Researcher: The surface our nanobody covers is a patch of helices, strands and loops on beta-N-acetylhexosaminidase from Cyanobacteriota, or possibly one domain of it. Both chains are numbered sequentially, without an antibody scheme.

Target: MAWVFSLSAECGTKQSEAEQFAQYFNQISWTISNGTHSQCRAEIFQDIEENWWCRVCPSGISEIGIDTPESAYLMTEIGIFLYHSLRFAPPFRYALVGMEVDEFRTYSELIEESALVFPGLVLAEAVWQATGSDSVFRSFSLGYVWKPYEGEVYRPLIASPDLKNKLDELLSVG

Starting nanobody: QVQLQESGGGLVQPGGSLRLSCAASGTDSDSDAMGWYRQAPGKERELVASILSEDLIMYAESVEGRFTISRDNVKNTLYLQMNSLKPEDTAMYYCRDTEPSSWGQGTQVTVSS

This is the structural model for those sequences.
């Protein structure tokens, strides 16, 4: 099963705003520390609350998962580039970089869980105020705050089915 | 409040070069992300390049390999070296700092034979 590493941004009720956000990311690229040229593929979709999202998938790593310490490093570097690029993006309401973050919270869920904080969560100031103005958030860019990104973590039991199976066998004894 | 002033634009033939400068001054000019945008007549403003550090640089695909963004933190000046210019690069070029929302006045680049 493939995991998707991405930036996901909720852009509000207007499809055109998500389209502008996607167009921005579809036009940019980076060279990362191993010399690889990385590009983004951005797609839009609508959630069950009829708000529009943009999913931004970086080339080369978005589908591999964090299966080694080296892949966690590479994903973290790309995550940093995604956040750098996000500071120049067209308007959005909230966004997160990580594994499997497509519509990680609908707007209603985000508001109802106002104390919820993900490392890397970026909020427009209006959304931050609506979630209770938690003081853990710092300035991200003009009109935006975030809980600073902490990178990606290699976890052997998630990364290795063989190790997970061995643990499951251990846990079933008794 | 950061104040931004662009310069270095002009008229140049296809294949030529220009270097744009953006002098930044104000209350917070250290280590902020900065970038260049451009706007051709009748089109929306688009990002051309941005820099946070020497190792964190982004380019639009249309200019990659031809344009180079750099920053002199001692002079608080952002640069855009534009080589192999094409008529499609004709636009007003703007500098932006991510913390304030202000834009500079822009500097015109015109590439024509």
């Amino acid at each position: 099963m493939a995991w998707v590493f991405s930036l996901s941004a909720e852009c509000g009720t207007k499809q055109s705003e998500a389209e502008q956000f996607a167009q921005y990311f579809n036009q940019i690229s980076w060279t990362i520390s191993n010399g690889t040229h990385s590009q983004c593929r951005a797609e839009i979709f609508q959630d069950i609350e009829e708000n529009w999202w943009c999913r931004v998938c970086p080339s080369g790593i978005s589908e591999i998962g964090i299966d080694t310490p080296e892949s966690a490093y590479l994903m973290t570097e790309i995550g940093i580039f995604l956040y750098h690029s996000l500071r120049f993006a067209p308007p959005f309401r909230y966004a997160l970089v990580g594994m499997e973050v497509d519509e990680f919270r609908t707007y209603s869920e985000l508001i109802e869980e106002s104390a919820l904080v993900f490392p890397g969560l970026v909020l427009a100031e209006a959304v931050w105020q609506a979630t209770g103005s938690d003081s853990v958030f710092r300035s991200f860019s003009l009109g935006y705050v975030w809980k600073p990104y902490e990178g990606e973590v290699y976890r052997p039991l998630i990364a290795s089915p063989d190790l997970k199976n061995k643990l499951d066998e251990l846990l079933s004894v008794g | 409040q950061v104040q931004l002033q662009e310069s270095g634009g002009g008229l140049v033939q296809p294949g030529g070069s220009l270097r744009l400068s953006c002098a930044a001054s104000g209350t917070d000019s250290d280590s902020d992300a900065m970038g260049w945008y451009r706007q051709a007549p009748g089109k929306e403003r688009e990002l051309v390049a941005s820099i946070l550090s020497e190792d964190l640089i982004m380019y639009a695909e249309s200019v990659e390999g031809r344009f180079t963004i750099s920053r002199d933190n001692v002079k608080n000046t952002l640069y855009l070296q534009m080589n192999s210019l094409k008529p499609e690069d004709t636009a007003m070029y703007y500098c932006r700092d991510t913390e304030p929302s202000s834009w500079g006045q822009g500097t015109q680049v015109t590439v024509s034979s």

Modeller: All structures and effects here are computed predictions, and none is confirmed by experiment.

Researcher: Take Ser50Leu with Asp55Glu in the binder's CDR2. Ser50 hydrogen-bonds to the target's His84 and rests against Phe88, while Asp55 grazes its Phe81.

Modeller: Predicted binding is reduced, so the start remains the working design. The variant has no reliable placement. Leucine cannot make serine's hydrogen bond, a plausible cost, though the replacements are not separated.

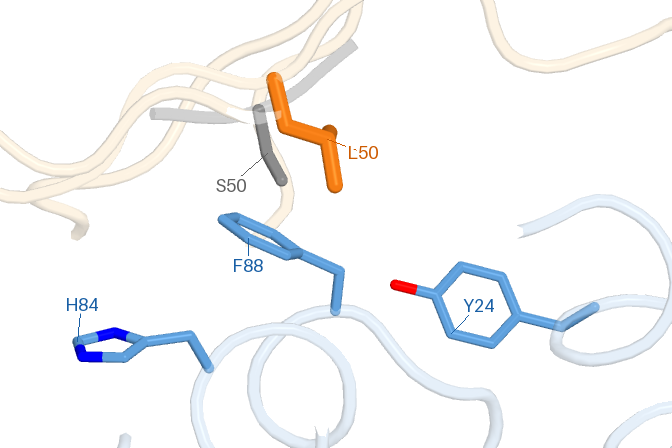
Ser50Leu beside target Tyr24, His84 and Phe88, with the old side chain gray, the new one orange and target residues blue. Dashes in these pictures mark polar contacts in a single prediction; the text follows the consensus of the predictions, so the two can differ.

Researcher: What about Pro100Val in CDR3, where proline brushes the target's Leu142?

Modeller: Predicted binding is improved, and valine is kept. Its contact is just as light, so any explanation is tentative; removing proline's ring may let the loop settle better.

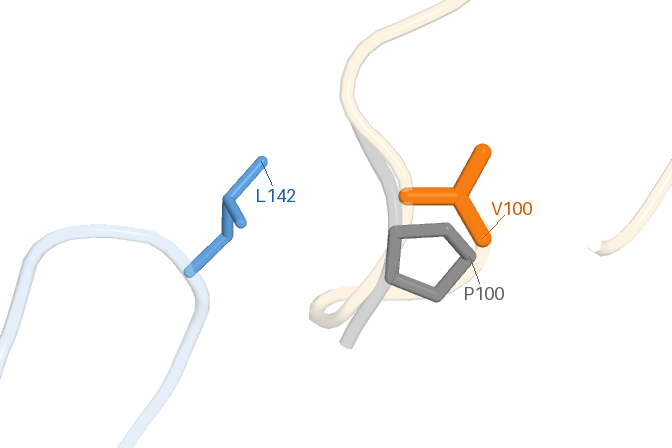
Pro100Val near target Leu142.

Researcher: And Leu56Pro with Met58Glu? Leu56 lies against the target's Ile80, Phe81 and His84, and Met58 against its Ile28 and Trp30.

Modeller: The pair is predicted to be severely damaging and is dropped. No dependable complex emerges. Proline may distort CDR2, and glutamate brings charge to a hydrophobic patch; either could be responsible.

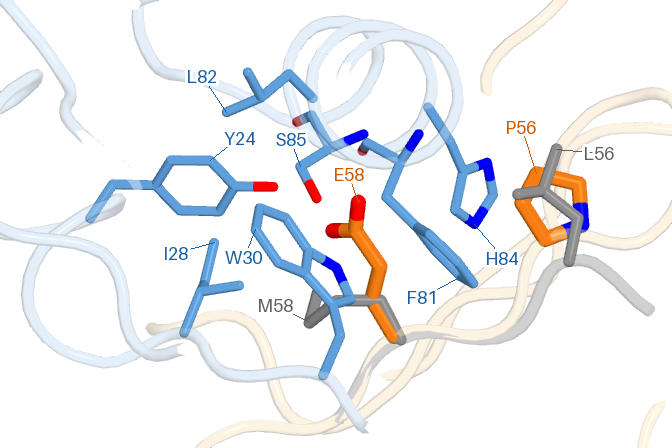
Leu56Pro and Met58Glu, overlaid on the earlier pose, near target Ile28, Trp30, Phe81 and His84.

Researcher: Suppose Leu56Ile, at that same spot, comes with Glu99Tyr. Glu99 leans on the target's Ser141.

Modeller: This variant is expected to be a stronger binder and becomes the working design. Ile56 keeps leucine's partners. Tyr99 retains Ser141, and also lies against the target's Phe140 and hydrogen-bonds to its backbone. That added contact may help, but neither replacement is isolated.

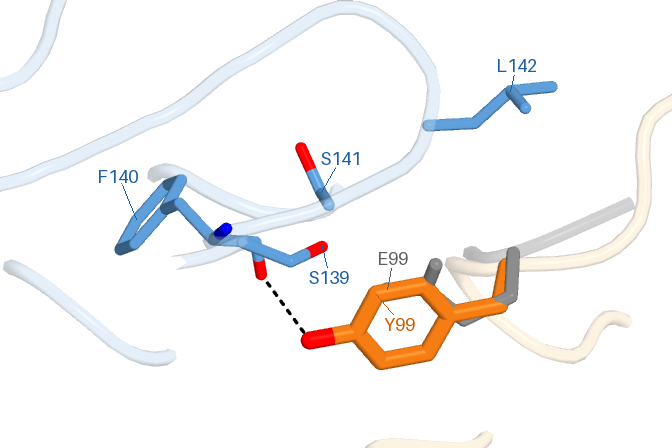
Glu99Tyr beside target Phe140, Ser141 and Leu142.

Researcher: How does Met58Val fare? Methionine now touches the target's Ile28, Trp30, His84 and Ser85.

Modeller: Predicted binding is greatly improved, and Val58 is carried forward. It retains all those partners except Ser85, while the binder's Glu61 loses a hydrogen bond to the target's Gln39. A compact hydrophobic side chain probably seats better between strand and helix.

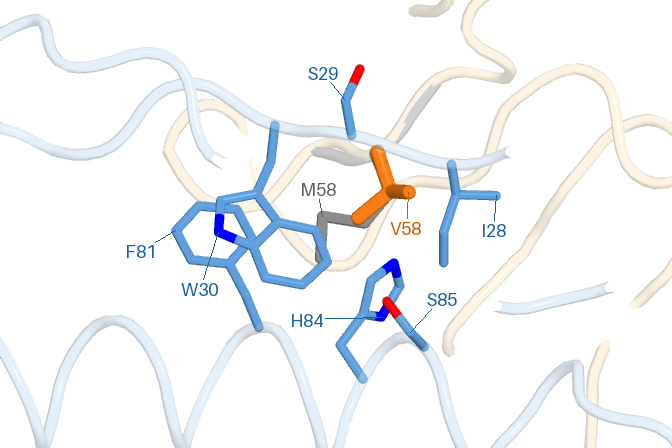
Met58Val among target Ile28, Trp30, His84 and Ser85.

Researcher: Consider Leu52Met, Asp55Ser, Ile57Trp and Val100Thr. On the target, Leu52 presses on His84, Asp55 skims Phe81, Ile57 skims Trp30 and Phe81, and Val100 skims Leu142.

Modeller: The set is computed to be strongly unfavorable and is discarded. The new residues keep the same partners, but the binder's Tyr99 loses its hold on Phe140. CDR3 may shift, though no single replacement can be blamed.

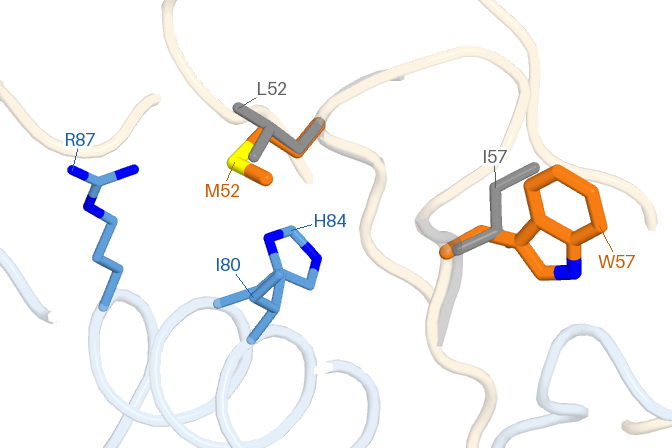
Leu52Met and Ile57Trp with target Ile80, His84 and Arg87.

Researcher: What of Tyr59Phe? Tyr59 forms a backbone-to-backbone hydrogen bond with the target's Ser29.

Modeller: Predicted binding is essentially unchanged, and the working design keeps tyrosine. Phenylalanine makes the same backbone bond, suggesting the hydroxyl is dispensable.

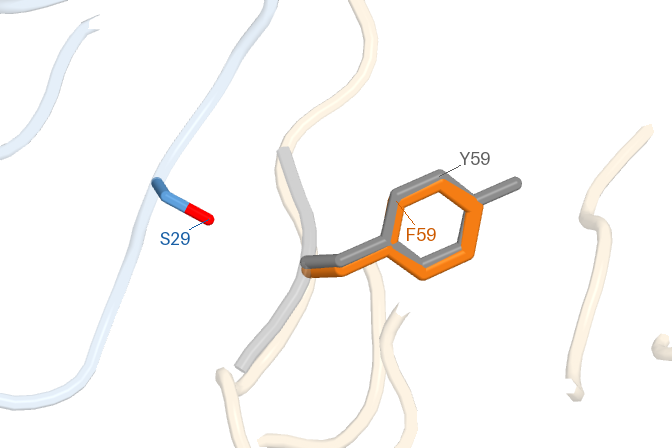
Tyr59Phe beside target Ser29.

Researcher: In CDR1, Ala33 sits against the target's Phe88. What does Ala33Phe do?

Modeller: By the model, the variant is far less likely to bind, so alanine stays. Phe33 meets the target's Arg87 instead, and the binder's Tyr99 loses Phe140. The ring seems too large for alanine's space.

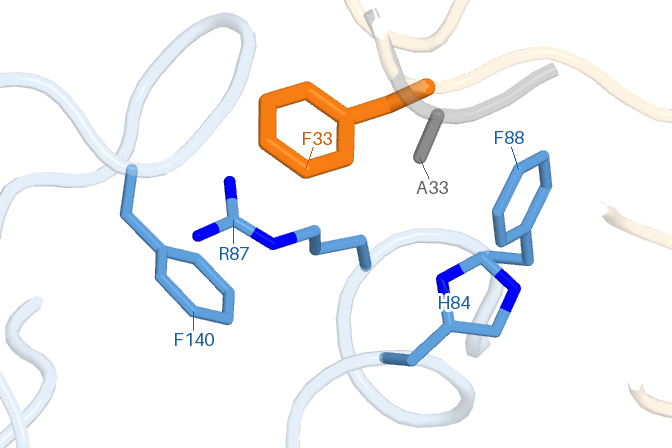
Ala33Phe near target His84, Arg87, Phe88 and Phe140.

Researcher: And Ala33Trp with Val100Arg, changing that Phe88 contact and the light touch on Leu142?

Modeller: A much weaker binder is expected, and neither is kept. The model cannot place it with confidence. Crowding by tryptophan would fit the phenylalanine result, although arginine may contribute.

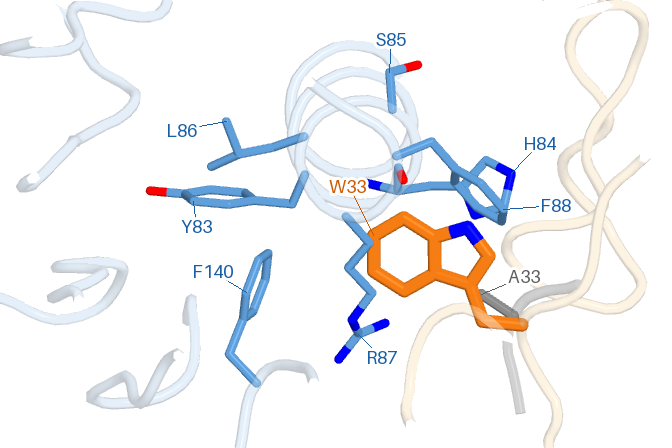
Ala33Trp, overlaid on the earlier pose, near target His84, Arg87 and Phe88.

Researcher: Take Met34Leu, Asp55Arg, Tyr99Ile and Ser101Gly. Met34, Asp55 and Ser101 lightly touch the target's Phe88, Phe81 and Leu142, respectively. Tyr99 hydrogen-bonds to Phe140 and lies against it and Ser141.

Modeller: The combination is predicted to be advantageous, and all four enter the working design. Arg55 hydrogen-bonds to the target's Tyr73, and the binder's Val58 gains Phe81. Leu34 and Gly101 keep their faint contacts, while Ile99 only grazes Ser141 and Leu142, so the Phe140 bond is not essential. Arginine's reach may help, but the credit cannot be divided.

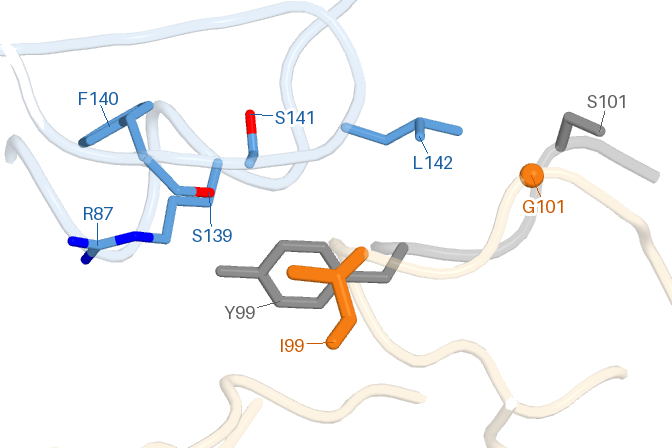
Tyr99Ile and Ser101Gly near target Phe140, Ser141 and Leu142.

Researcher: What happens with Gly35Tyr? Glycine makes only faint contact with the target's Phe88.

Modeller: It is computed to be highly unfavorable, and glycine remains. No convincing pose is found. Probably the absence of a side chain leaves room for Phe88, which tyrosine would crowd.

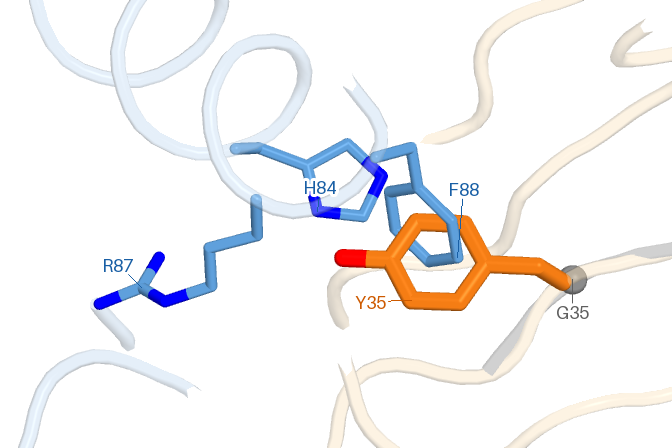
Gly35Tyr, overlaid on the earlier pose, near target His84, Arg87 and Phe88.

Researcher: And Val58Ile with Ile99Asn? Val58 nestles against the target's Ile28, Trp30, Phe81 and His84; Ile99 brushes its Ser141 and Leu142.

Modeller: Predicted binding is reduced, so both are set aside. Ile58 adds Ser85, and Asn99 loosely touches the target from Ser139 to Leu142. Isoleucine may slightly overfill the site, but asparagine could also matter.

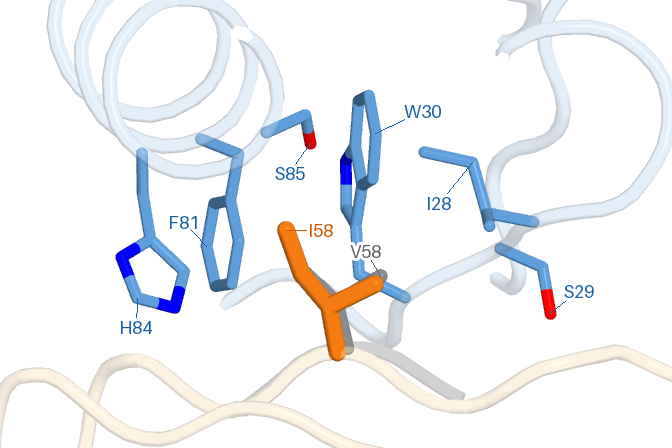
Val58Ile among target Ile28, Trp30, Phe81, His84 and Ser85.

Researcher: Consider Ser50Arg, Ile56Leu, Val58Ala and Ile99Val. Ser50 hydrogen-bonds to the target's His84 and touches Phe88. Ile56 covers its Ile80, Phe81 and His84, and Val58 and Ile99 sit as just described.

Modeller: This variant is much less likely to bind, by the model, and is not adopted. Its placement is unresolved. Arginine may not fit serine's niche, and alanine may underfill valine's. Leu56 is a weaker suspect, since earlier designs accommodate it.

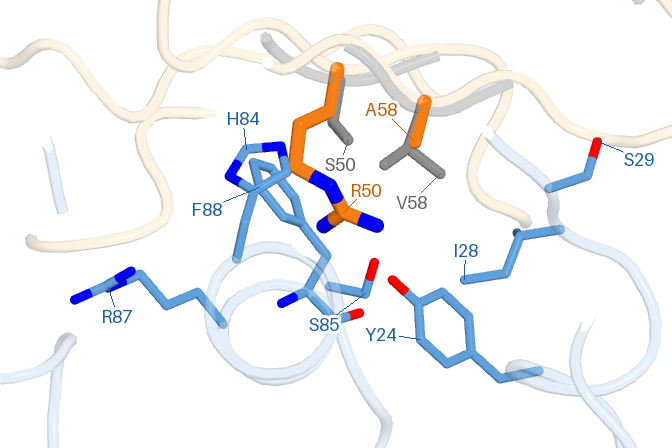
Ser50Arg and Val58Ala, overlaid on the earlier pose, near target Ile28, His84 and Phe88.

Researcher: What about Val58Met alone, changing the residue that meets Ile28, Trp30, Phe81 and His84?

Modeller: Predicted binding is sharply reduced, and valine stays. Methionine keeps Ile28 and Trp30 but trades Phe81 and His84 for Ser85. The bond from the binder's Glu61 to Gln39 returns, so it apparently cannot make up for a poorer fit here.

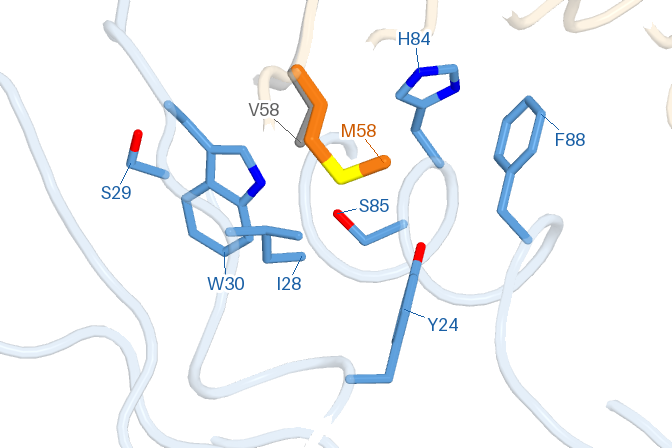
Val58Met among target Ile28, Trp30, His84 and Ser85.

Researcher: Take Asp32Asn, Val58Gln, Ile99Asn and Val100Ser. Asp32 has no stable partner, Val58 fills that same site, and Ile99 and Val100 both brush the target's Leu142.

Modeller: Together they are predicted to be very damaging, and the working design stands. Asn32 remains unengaged, and Asn99 and Ser100 touch only lightly. Gln58 hydrogen-bonds to the target's Tyr24 and Ser85 but loses Phe81 and His84. The binder's Leu52 also leaves His84, while Glu61 regains Gln39. The resemblance to methionine suggests that longer side chains here unseat CDR2, though glutamine is not isolated.

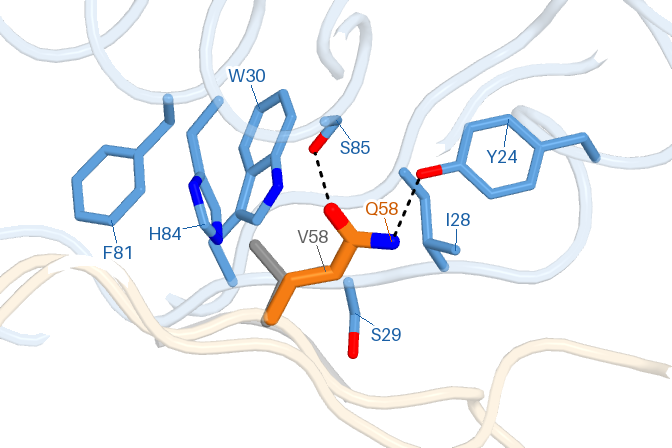
Val58Gln among target Tyr24, Ile28, Trp30 and Ser85.

Researcher: And Ala33Phe with Thr98Tyr? Both old residues touch the target's Phe88, and Thr98 also meets Arg87 and pairs its backbone with Leu142.

Modeller: The variant is expected to be a far weaker binder and is dropped. It yields no trustworthy arrangement. Phe33 alone is already unfavorable in the model, so tyrosine's share is unknown.

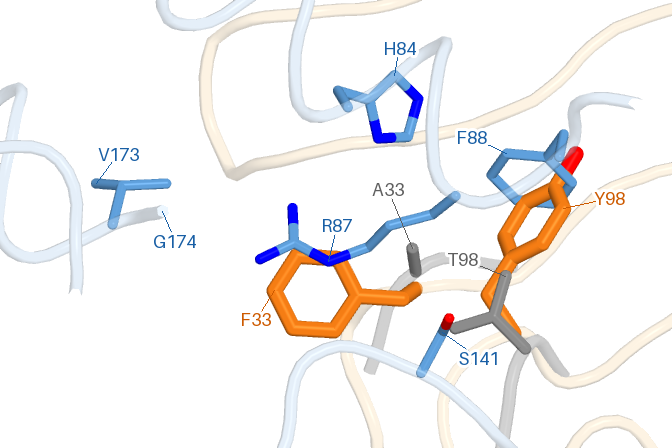
Ala33Phe and Thr98Tyr, overlaid on the earlier pose, near target His84, Arg87 and Phe88.

Researcher: Which design comes out best overall?

Modeller: The one carrying Met34Leu, Asp55Arg, Leu56Ile, Met58Val, Glu99Ile, Pro100Val and Ser101Gly. Its interface is confidently modelled, and its predicted binding is greatly improved over the start.

Final nanobody: QVQLQESGGGLVQPGGSLRLSCAASGTDSDSDALGWYRQAPGKERELVASILSERIIVYAESVEGRFTISRDNVKNTLYLQMNSLKPEDTAMYYCRDTIVGSWGQGTQVTVSS

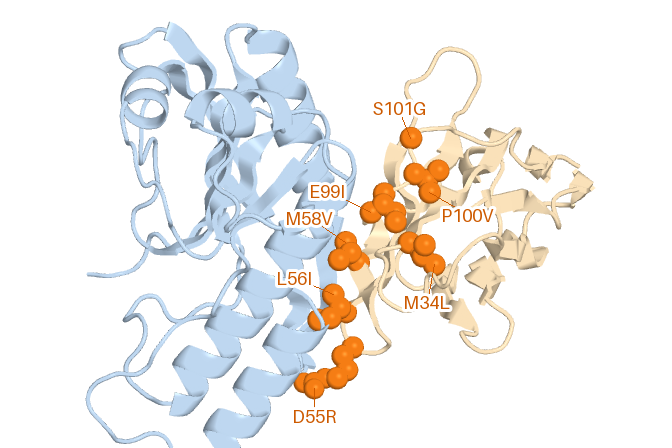
The final complex, with the target pale blue, the binder pale orange and side chains that differ from the start as orange spheres.

Researcher: So what does this target want from a binder?

Modeller: The predictions favor a snug fit around the target's Phe88, with small binder residues at Ala33, Gly35 and Ser50, alongside Tyr37, Leu47 and Thr98. Ser50 also hydrogen-bonds to the target's His84.

Against the target's Ile28, Trp30, Ile80, Phe81 and His84, they favor aliphatic side chains: the binder's Leu52, Ile56 and, most clearly, compact Val58. Backbone bonds from binder positions 59, 61 and 98 reach the target's Ser29, Gln27 and Leu142. At the edges, the binder's Arg55 hydrogen-bonds to Tyr73, and its Glu64 to Ser29 and His37.

Valine is preferred to proline at binder position 100, while 59 accepts either tyrosine or phenylalanine. The predictions argue against bulk at 33, 35 and probably 50, and against long or polar side chains at 58, even when they bring extra hydrogen bonds.